# Side-chain preferences of a nanobody against a DUF427 protein

The starting design was a 121-residue nanobody (VHH), modelled with its third hypervariable loop (CDR3) lying along a strand of a DUF427 domain-containing protein from Alphaproteobacteria.

Target sequence: MARATLNGVVLADSEAVEIVEGCLYFPGDRVAVERLEPCRIRTICPWRGVATYYDVRVDDHVEPAAAWSYEEPKRRARRLEGHVAFWKAIDVEP

Starting nanobody: QVQLVESGGGLVQPGGSLRLSCAASGRGFSDYQINWVRQPPGKGLEWVSGISGSGRTITYADSVEGRFTIIRDNDKKMVYLQMTSLKTEDTAVYYCAKGEYTSFGLLLDYEGQGTQVTVSS

Folding the sequences together gives this model.
Amino acid sequence: MARATLNGVVLADSEAVEIVEGCLYFPGDRVAVERLEPCRIRTICPWRGVATYYDVRVDDHVEPAAAWSYEEPKRRARRLEGHVAFWKAIDVEP
Amino acid sequence: QVQLVESGGGLVQPGGSLRLSCAASGRGFSDYQINWVRQPPGKGLEWVSGISGSGRTITYADSVEGRFTIIRDNDKKMVYLQMTSLKTEDTAVYYCAKGEYTSFGLLLDYEGQGTQVTVSS
Repeated sequence: MARATLNGVVLADSEAVEIVEGCLYFPGDRVAVERLEPCRIRTICPWRGVATYYDVRVDDHVEPAAAWSYEEPKRRARRLEGHVAFWKAIDVEP
Repeated sequence: QVQLVESGGGLVQPGGSLRLSCAASGRGFSDYQINWVRQPPGKGLEWVSGISGSGRTITYADSVEGRFTIIRDNDKKMVYLQMTSLKTEDTAVYYCAKGEYTSFGLLLDYEGQGTQVTVSS
């Protein structure tokens, strides 16, 4: 039901997502991880922990740092472990 | 665009001291908040300390406060991390990074290879 797309290409699709502060977090096994390329952008949140960012690639188009995940979330955000969220030009529909 | 290169790491004994250097090149260094972050072996990145572009705002992680000092010299385009009372838990690769506060938290962009600090008896 929830879906993330870029240029008509499905990046993630799941009937179950975590929703935190308006962001949809897709289970990692529902994400087209082959289209995600790690980059060196991070955000540090006091309660969620450190987010790892990814460039999102569809064909020749790259959206820089357009996806993130928490690989080692803090205790209060453990439900986000291994989940991926999207922003910028990525179209996210619940 | 500012580019940052870390140096000064090494092997020290517990209780020892070490000073890391972060050398900047490019324009606008004094406009950027600069942060030290570290990656312990087999673990994720953790934030250590930050200093505002002017040097007036300085912050530390709880685990290093009182032991580490971040210092900025805008004329020389340098940031330092003076480390004292080192513990084995301080063993990590240390990076300096440009920082920006966002609604998601502190956004960090690090580019260098980092500098290895090993605290071992």

Numbering is sequential along each chain rather than by an antibody scheme. Binder L106 and L108 formed backbone hydrogen bonds with target I44 and R42, respectively. Around this pairing, binder W47 and L108 rested against target I44, L107 against I41 and T43, F104 against W68 and W87, and Y110 against R40 and R42. All structures described here, and every gain, loss or lack of change, were computed rather than measured.

Each round mutated the best design so far, called the parent.

## 1. L108E

L108E weakened predicted binding, and the parent was retained. Leucine had covered target I44 while its backbone paired with R42, but the glutamate variant could not be placed reliably. A charge probably suited the hydrophobic isoleucine poorly, despite the arginine nearby.

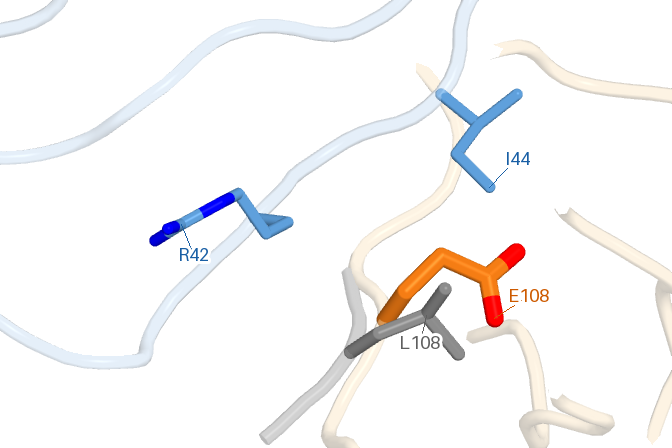
L108E beside target R42 and I44, with the old side chain gray, the new one orange and target residues blue. Here and below, any dashes link polar atoms that lie close in one sampled model; the text follows the consensus of the predictions, so the two can differ.

## 2. D109W

D109W left predicted binding about the same and was not adopted. Tryptophan lay against target I41, as aspartate had. That such different residues performed alike suggested that this side chain contributed little.

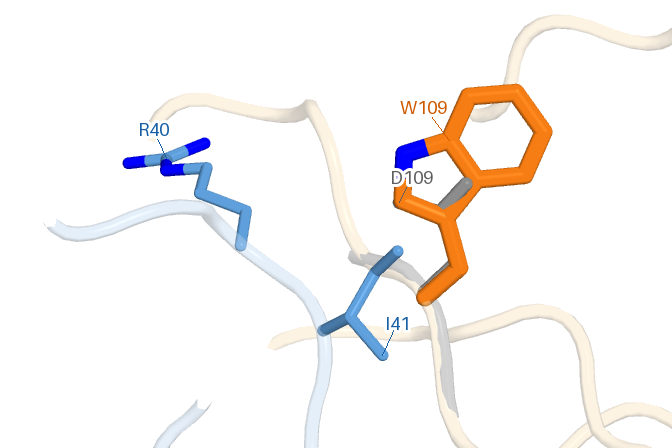
D109W with target R40 and I41.

## 3. L108Q

With L108Q, the nanobody was less likely to bind, by the model. No dependable binding geometry emerged to replace leucine's fit against target R42 and I44. Because glutamine is neutral, polarity or lost hydrophobic contact explained both mutations at this position better than charge alone.

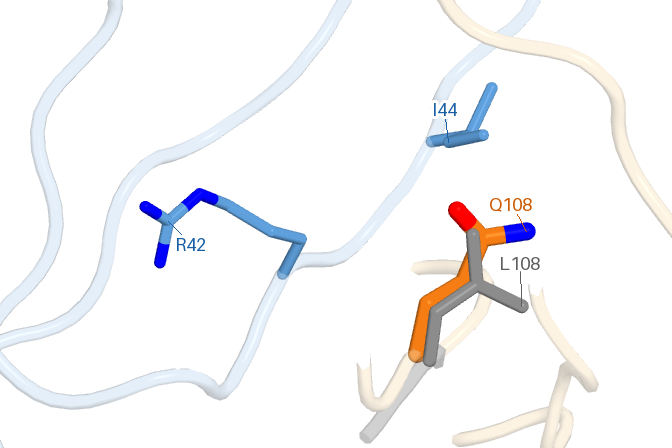
L108Q with target R42 and I44.

## 4. G105H

Predicted binding was weaker after G105H. Glycine had only grazed target I44, and the mutant's placement was uncertain, so the contacts offered no explanation. The loop may need glycine's small size or backbone freedom just ahead of the paired segment.

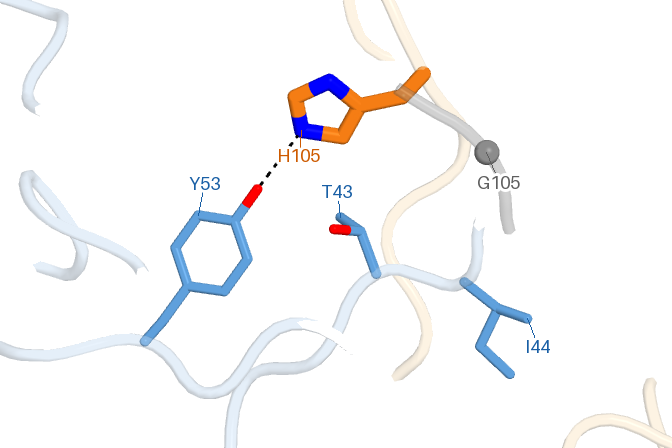
G105H with target T43, I44 and Y53.

## 5. F104Y

F104Y lowered the modelled likelihood of binding. Phenylalanine had nestled against target W68 and W87, whereas the tyrosine variant found no convincing orientation. The added hydroxyl may have been too polar or too bulky beside these aromatic rings.

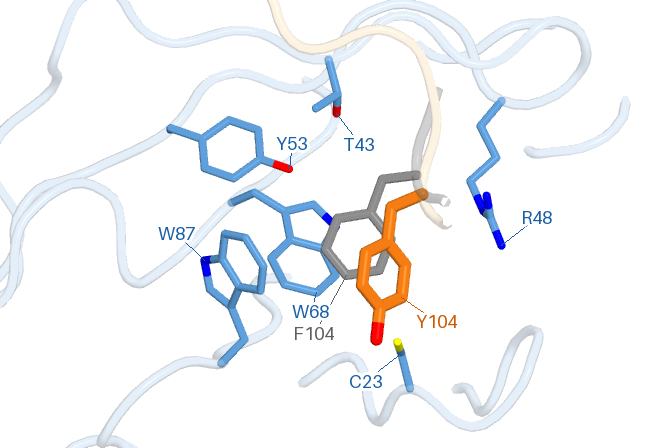
F104Y with target residues including T43, W68 and W87.

## 6. L108V

L108V strengthened predicted binding, and this variant became the parent. Valine preserved the backbone bond to target R42 and the contact with I44, and now also pressed against R42. Its β-branched side chain favors extended backbones, which plausibly suited the strand pairing while keeping the position hydrophobic.

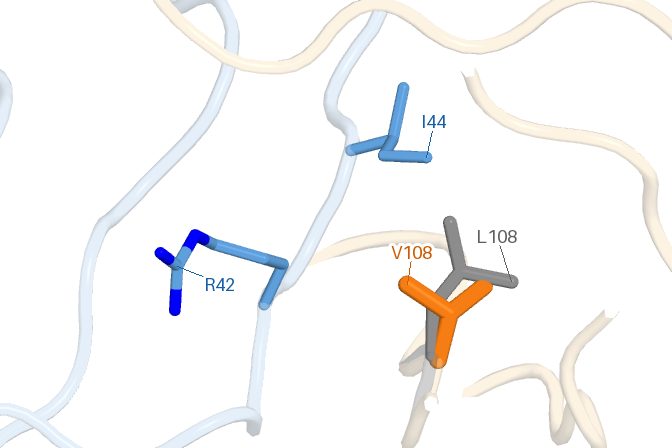
L108V with target R42 and I44.

## 7. L107W

L107W gave weaker predicted binding than the new parent. Tryptophan retained leucine's contacts with target I41 and T43 and reached further, to Y53 and W87. The broader contact did not explain the decline, although accommodating the large ring may have strained the loop.

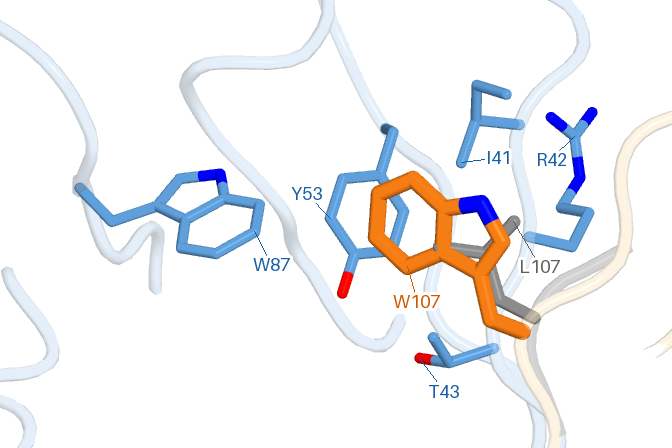
L107W with target I41, R42, T43, Y53 and W87.

## 8. F104N + L106I + V108D

F104N + L106I + V108D made binding far less likely, by the model. In the parent, F104 touched target C23, T43, W68 and W87, while binder L106 and V108 paired with the strand. The mutant had no reliable placement. Polar residues at 104 and 108 were plausible causes, given earlier rounds, but the individual effects could not be separated.

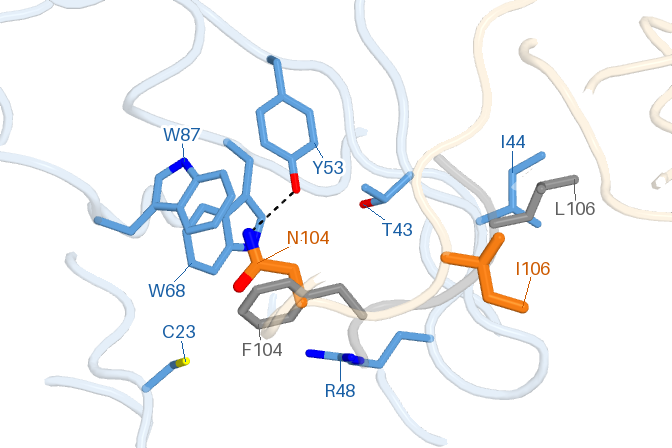
F104N and L106I with target residues including I44, W68 and W87.

## 9. L107F

Predicted binding weakened with L107F. Like leucine, phenylalanine met target I41 and T43, but binder F104 lost its own contact with T43. Together with the tryptophan result, this suggested that an aromatic ring at 107 disturbed the fit of the surrounding loop.

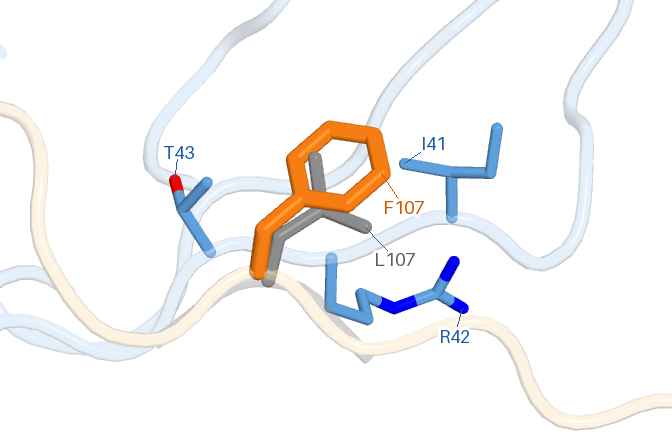
L107F with target I41, R42 and T43.

## 10. L106W

After L106W, predicted binding was far weaker. Leucine had both leaned on target I44 and hydrogen-bonded to its backbone; with tryptophan, the model settled on no clear complex. The bulky indole may have kept the backbones from approaching closely enough to pair.

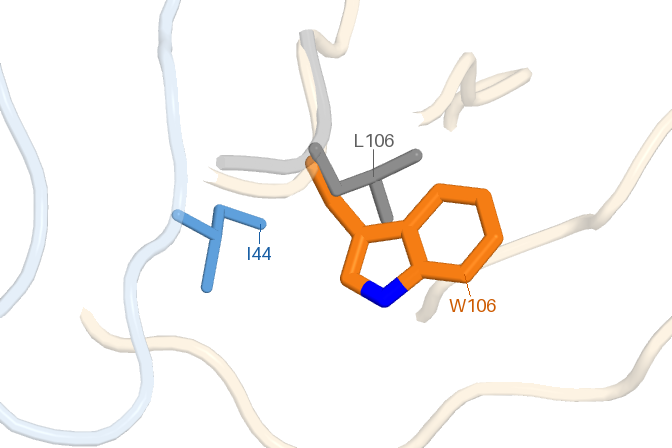
L106W with target I44.

## 11. G105R + L106K + L107I

The G105R + L106K + L107I variant was far less likely to bind, by the model. The parent's segment had run along target I41, T43 and I44, but the mutant's arrangement was unresolved. Positive charges near an arginine-bearing strand, or the loss of glycine, might have been responsible, though no mutation was tested alone.

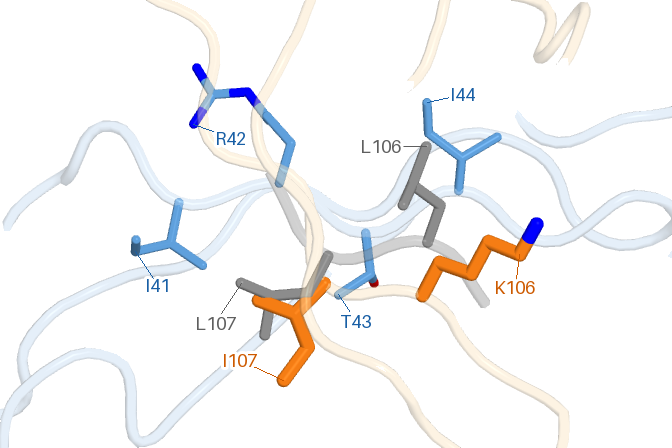
L106K and L107I with target I41, R42, T43 and I44.

## 12. F104L

F104L produced stronger predicted binding and was carried forward alongside L108V. Leucine kept the contacts with target T43 and W68 but gave up C23 and W87, so contact alone did not account for the gain. A smaller, still nonpolar side chain may have let the loop sit more comfortably.

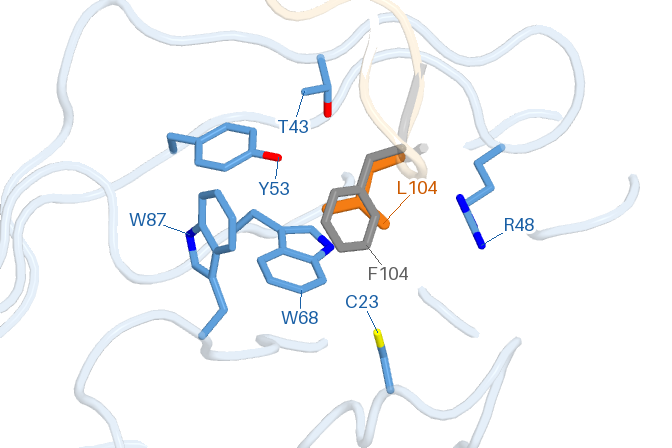
F104L with target residues including C23, T43, W68 and W87.

## 13. S103R + L106I + Y110F

Together, S103R + L106I + Y110F weakened predicted binding. Binder R103 only brushed target E21 and R48, and I106 kept the backbone bond to I44. At 110, tyrosine's packing against target R40 gave way to a backbone hydrogen bond, while binder E111 and G112 lost their bonds to that arginine. This rearrangement was a plausible cause, but could not be assigned to one mutation.

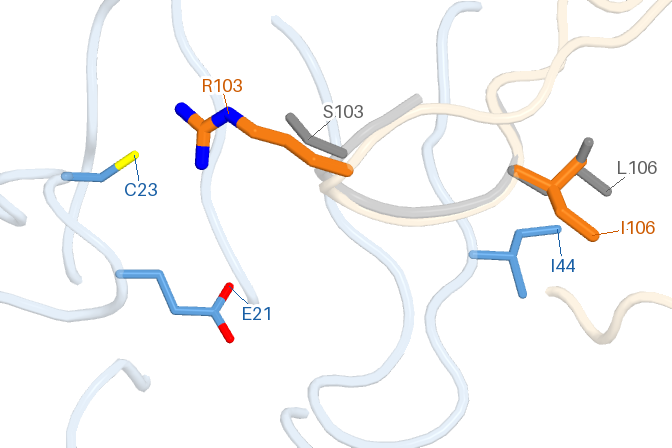
L106I and S103R with target E21, C23 and I44.

## 14. Y110S

Y110S sharply reduced the modelled likelihood of binding. Tyrosine had lain against target R40, and the serine variant could not be positioned with confidence. Serine retains a hydroxyl but lacks the ring, suggesting that the broad surface offered to the arginine mattered.

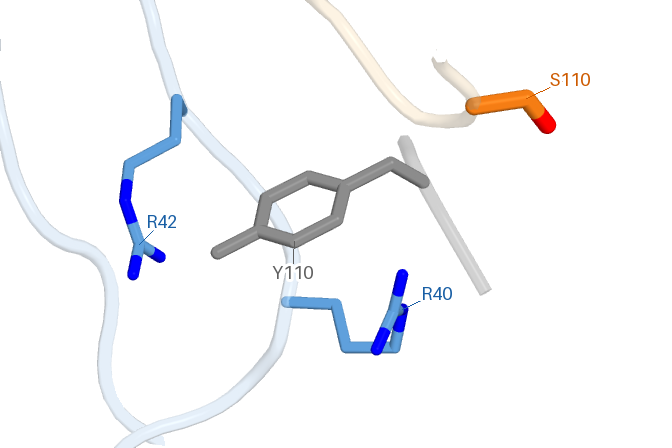
Y110S with target R40 and R42.

## 15. I34M + T102I + D109S

Predicted binding was stronger with I34M + T102I + D109S, and all three entered the parent. Where threonine at 102 had scarcely reached target T43, isoleucine sat against both T43 and W87. Binder position 34 made no lasting contact before or after, and serine at 109 loosened the contact with target I41. New hydrophobic packing offered an explanation, although this round did not isolate it.

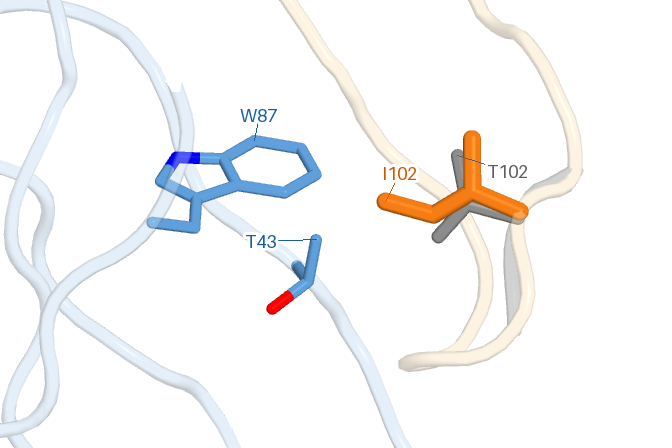
T102I with target T43 and W87.

## 16. G28T + I102T + V108L

G28T + I102T + V108L left predicted binding far weaker, so the parent stood. Binder position 28 remained without a stable target contact. Threonine at 102 lost target W87 and only skimmed T43, while leucine at 108 kept its backbone bond but no longer packed against R42. These reversions agreed with the earlier gains, without showing how much each contributed.

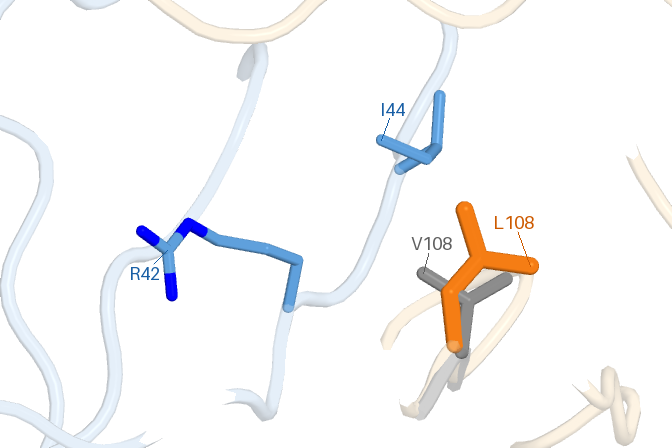
V108L with target R42 and I44.

## The final design and the target's preferences

The best design came from round 15 and carried I34M + T102I + F104L + L108V + D109S. Its predicted binding was far stronger than that of the starting nanobody, and its interface was modelled with confidence.

Final nanobody: QVQLVESGGGLVQPGGSLRLSCAASGRGFSDYQMNWVRQPPGKGLEWVSGISGSGRTITYADSVEGRFTIIRDNDKKMVYLQMTSLKTEDTAVYYCAKGEYISLGLLVSYEGQGTQVTVSS

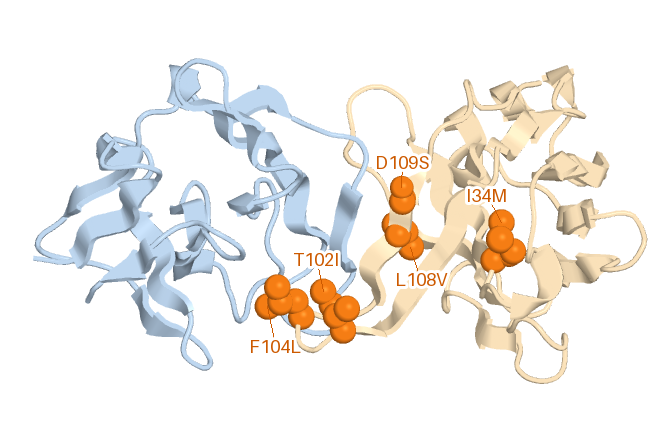
The final complex, with the target pale blue, the binder pale orange and side chains that differ from the start as orange spheres.

The predictions favored a binder whose backbone at 106, 108 and 110 paired with target I44, R42 and R40, supported by framework L45 against target R42 and W47 against I44. The preferred side chains were mostly aliphatic: valine at 108, leucine at 104, 106 and 107, and probably isoleucine at 102, which was only tested in combination. Tyrosine was favored at 110, against target R40, and glycine over histidine at 105, whereas 109 appeared tolerant.

The changes to avoid, by the model, were polar or charged residues at 104 and 108, aromatic rings at 106 and 107, and removal of the ring at 110. Along this strand, moderately sized nonpolar side chains generally fared better than larger ones, even when the larger ones touched more of the target.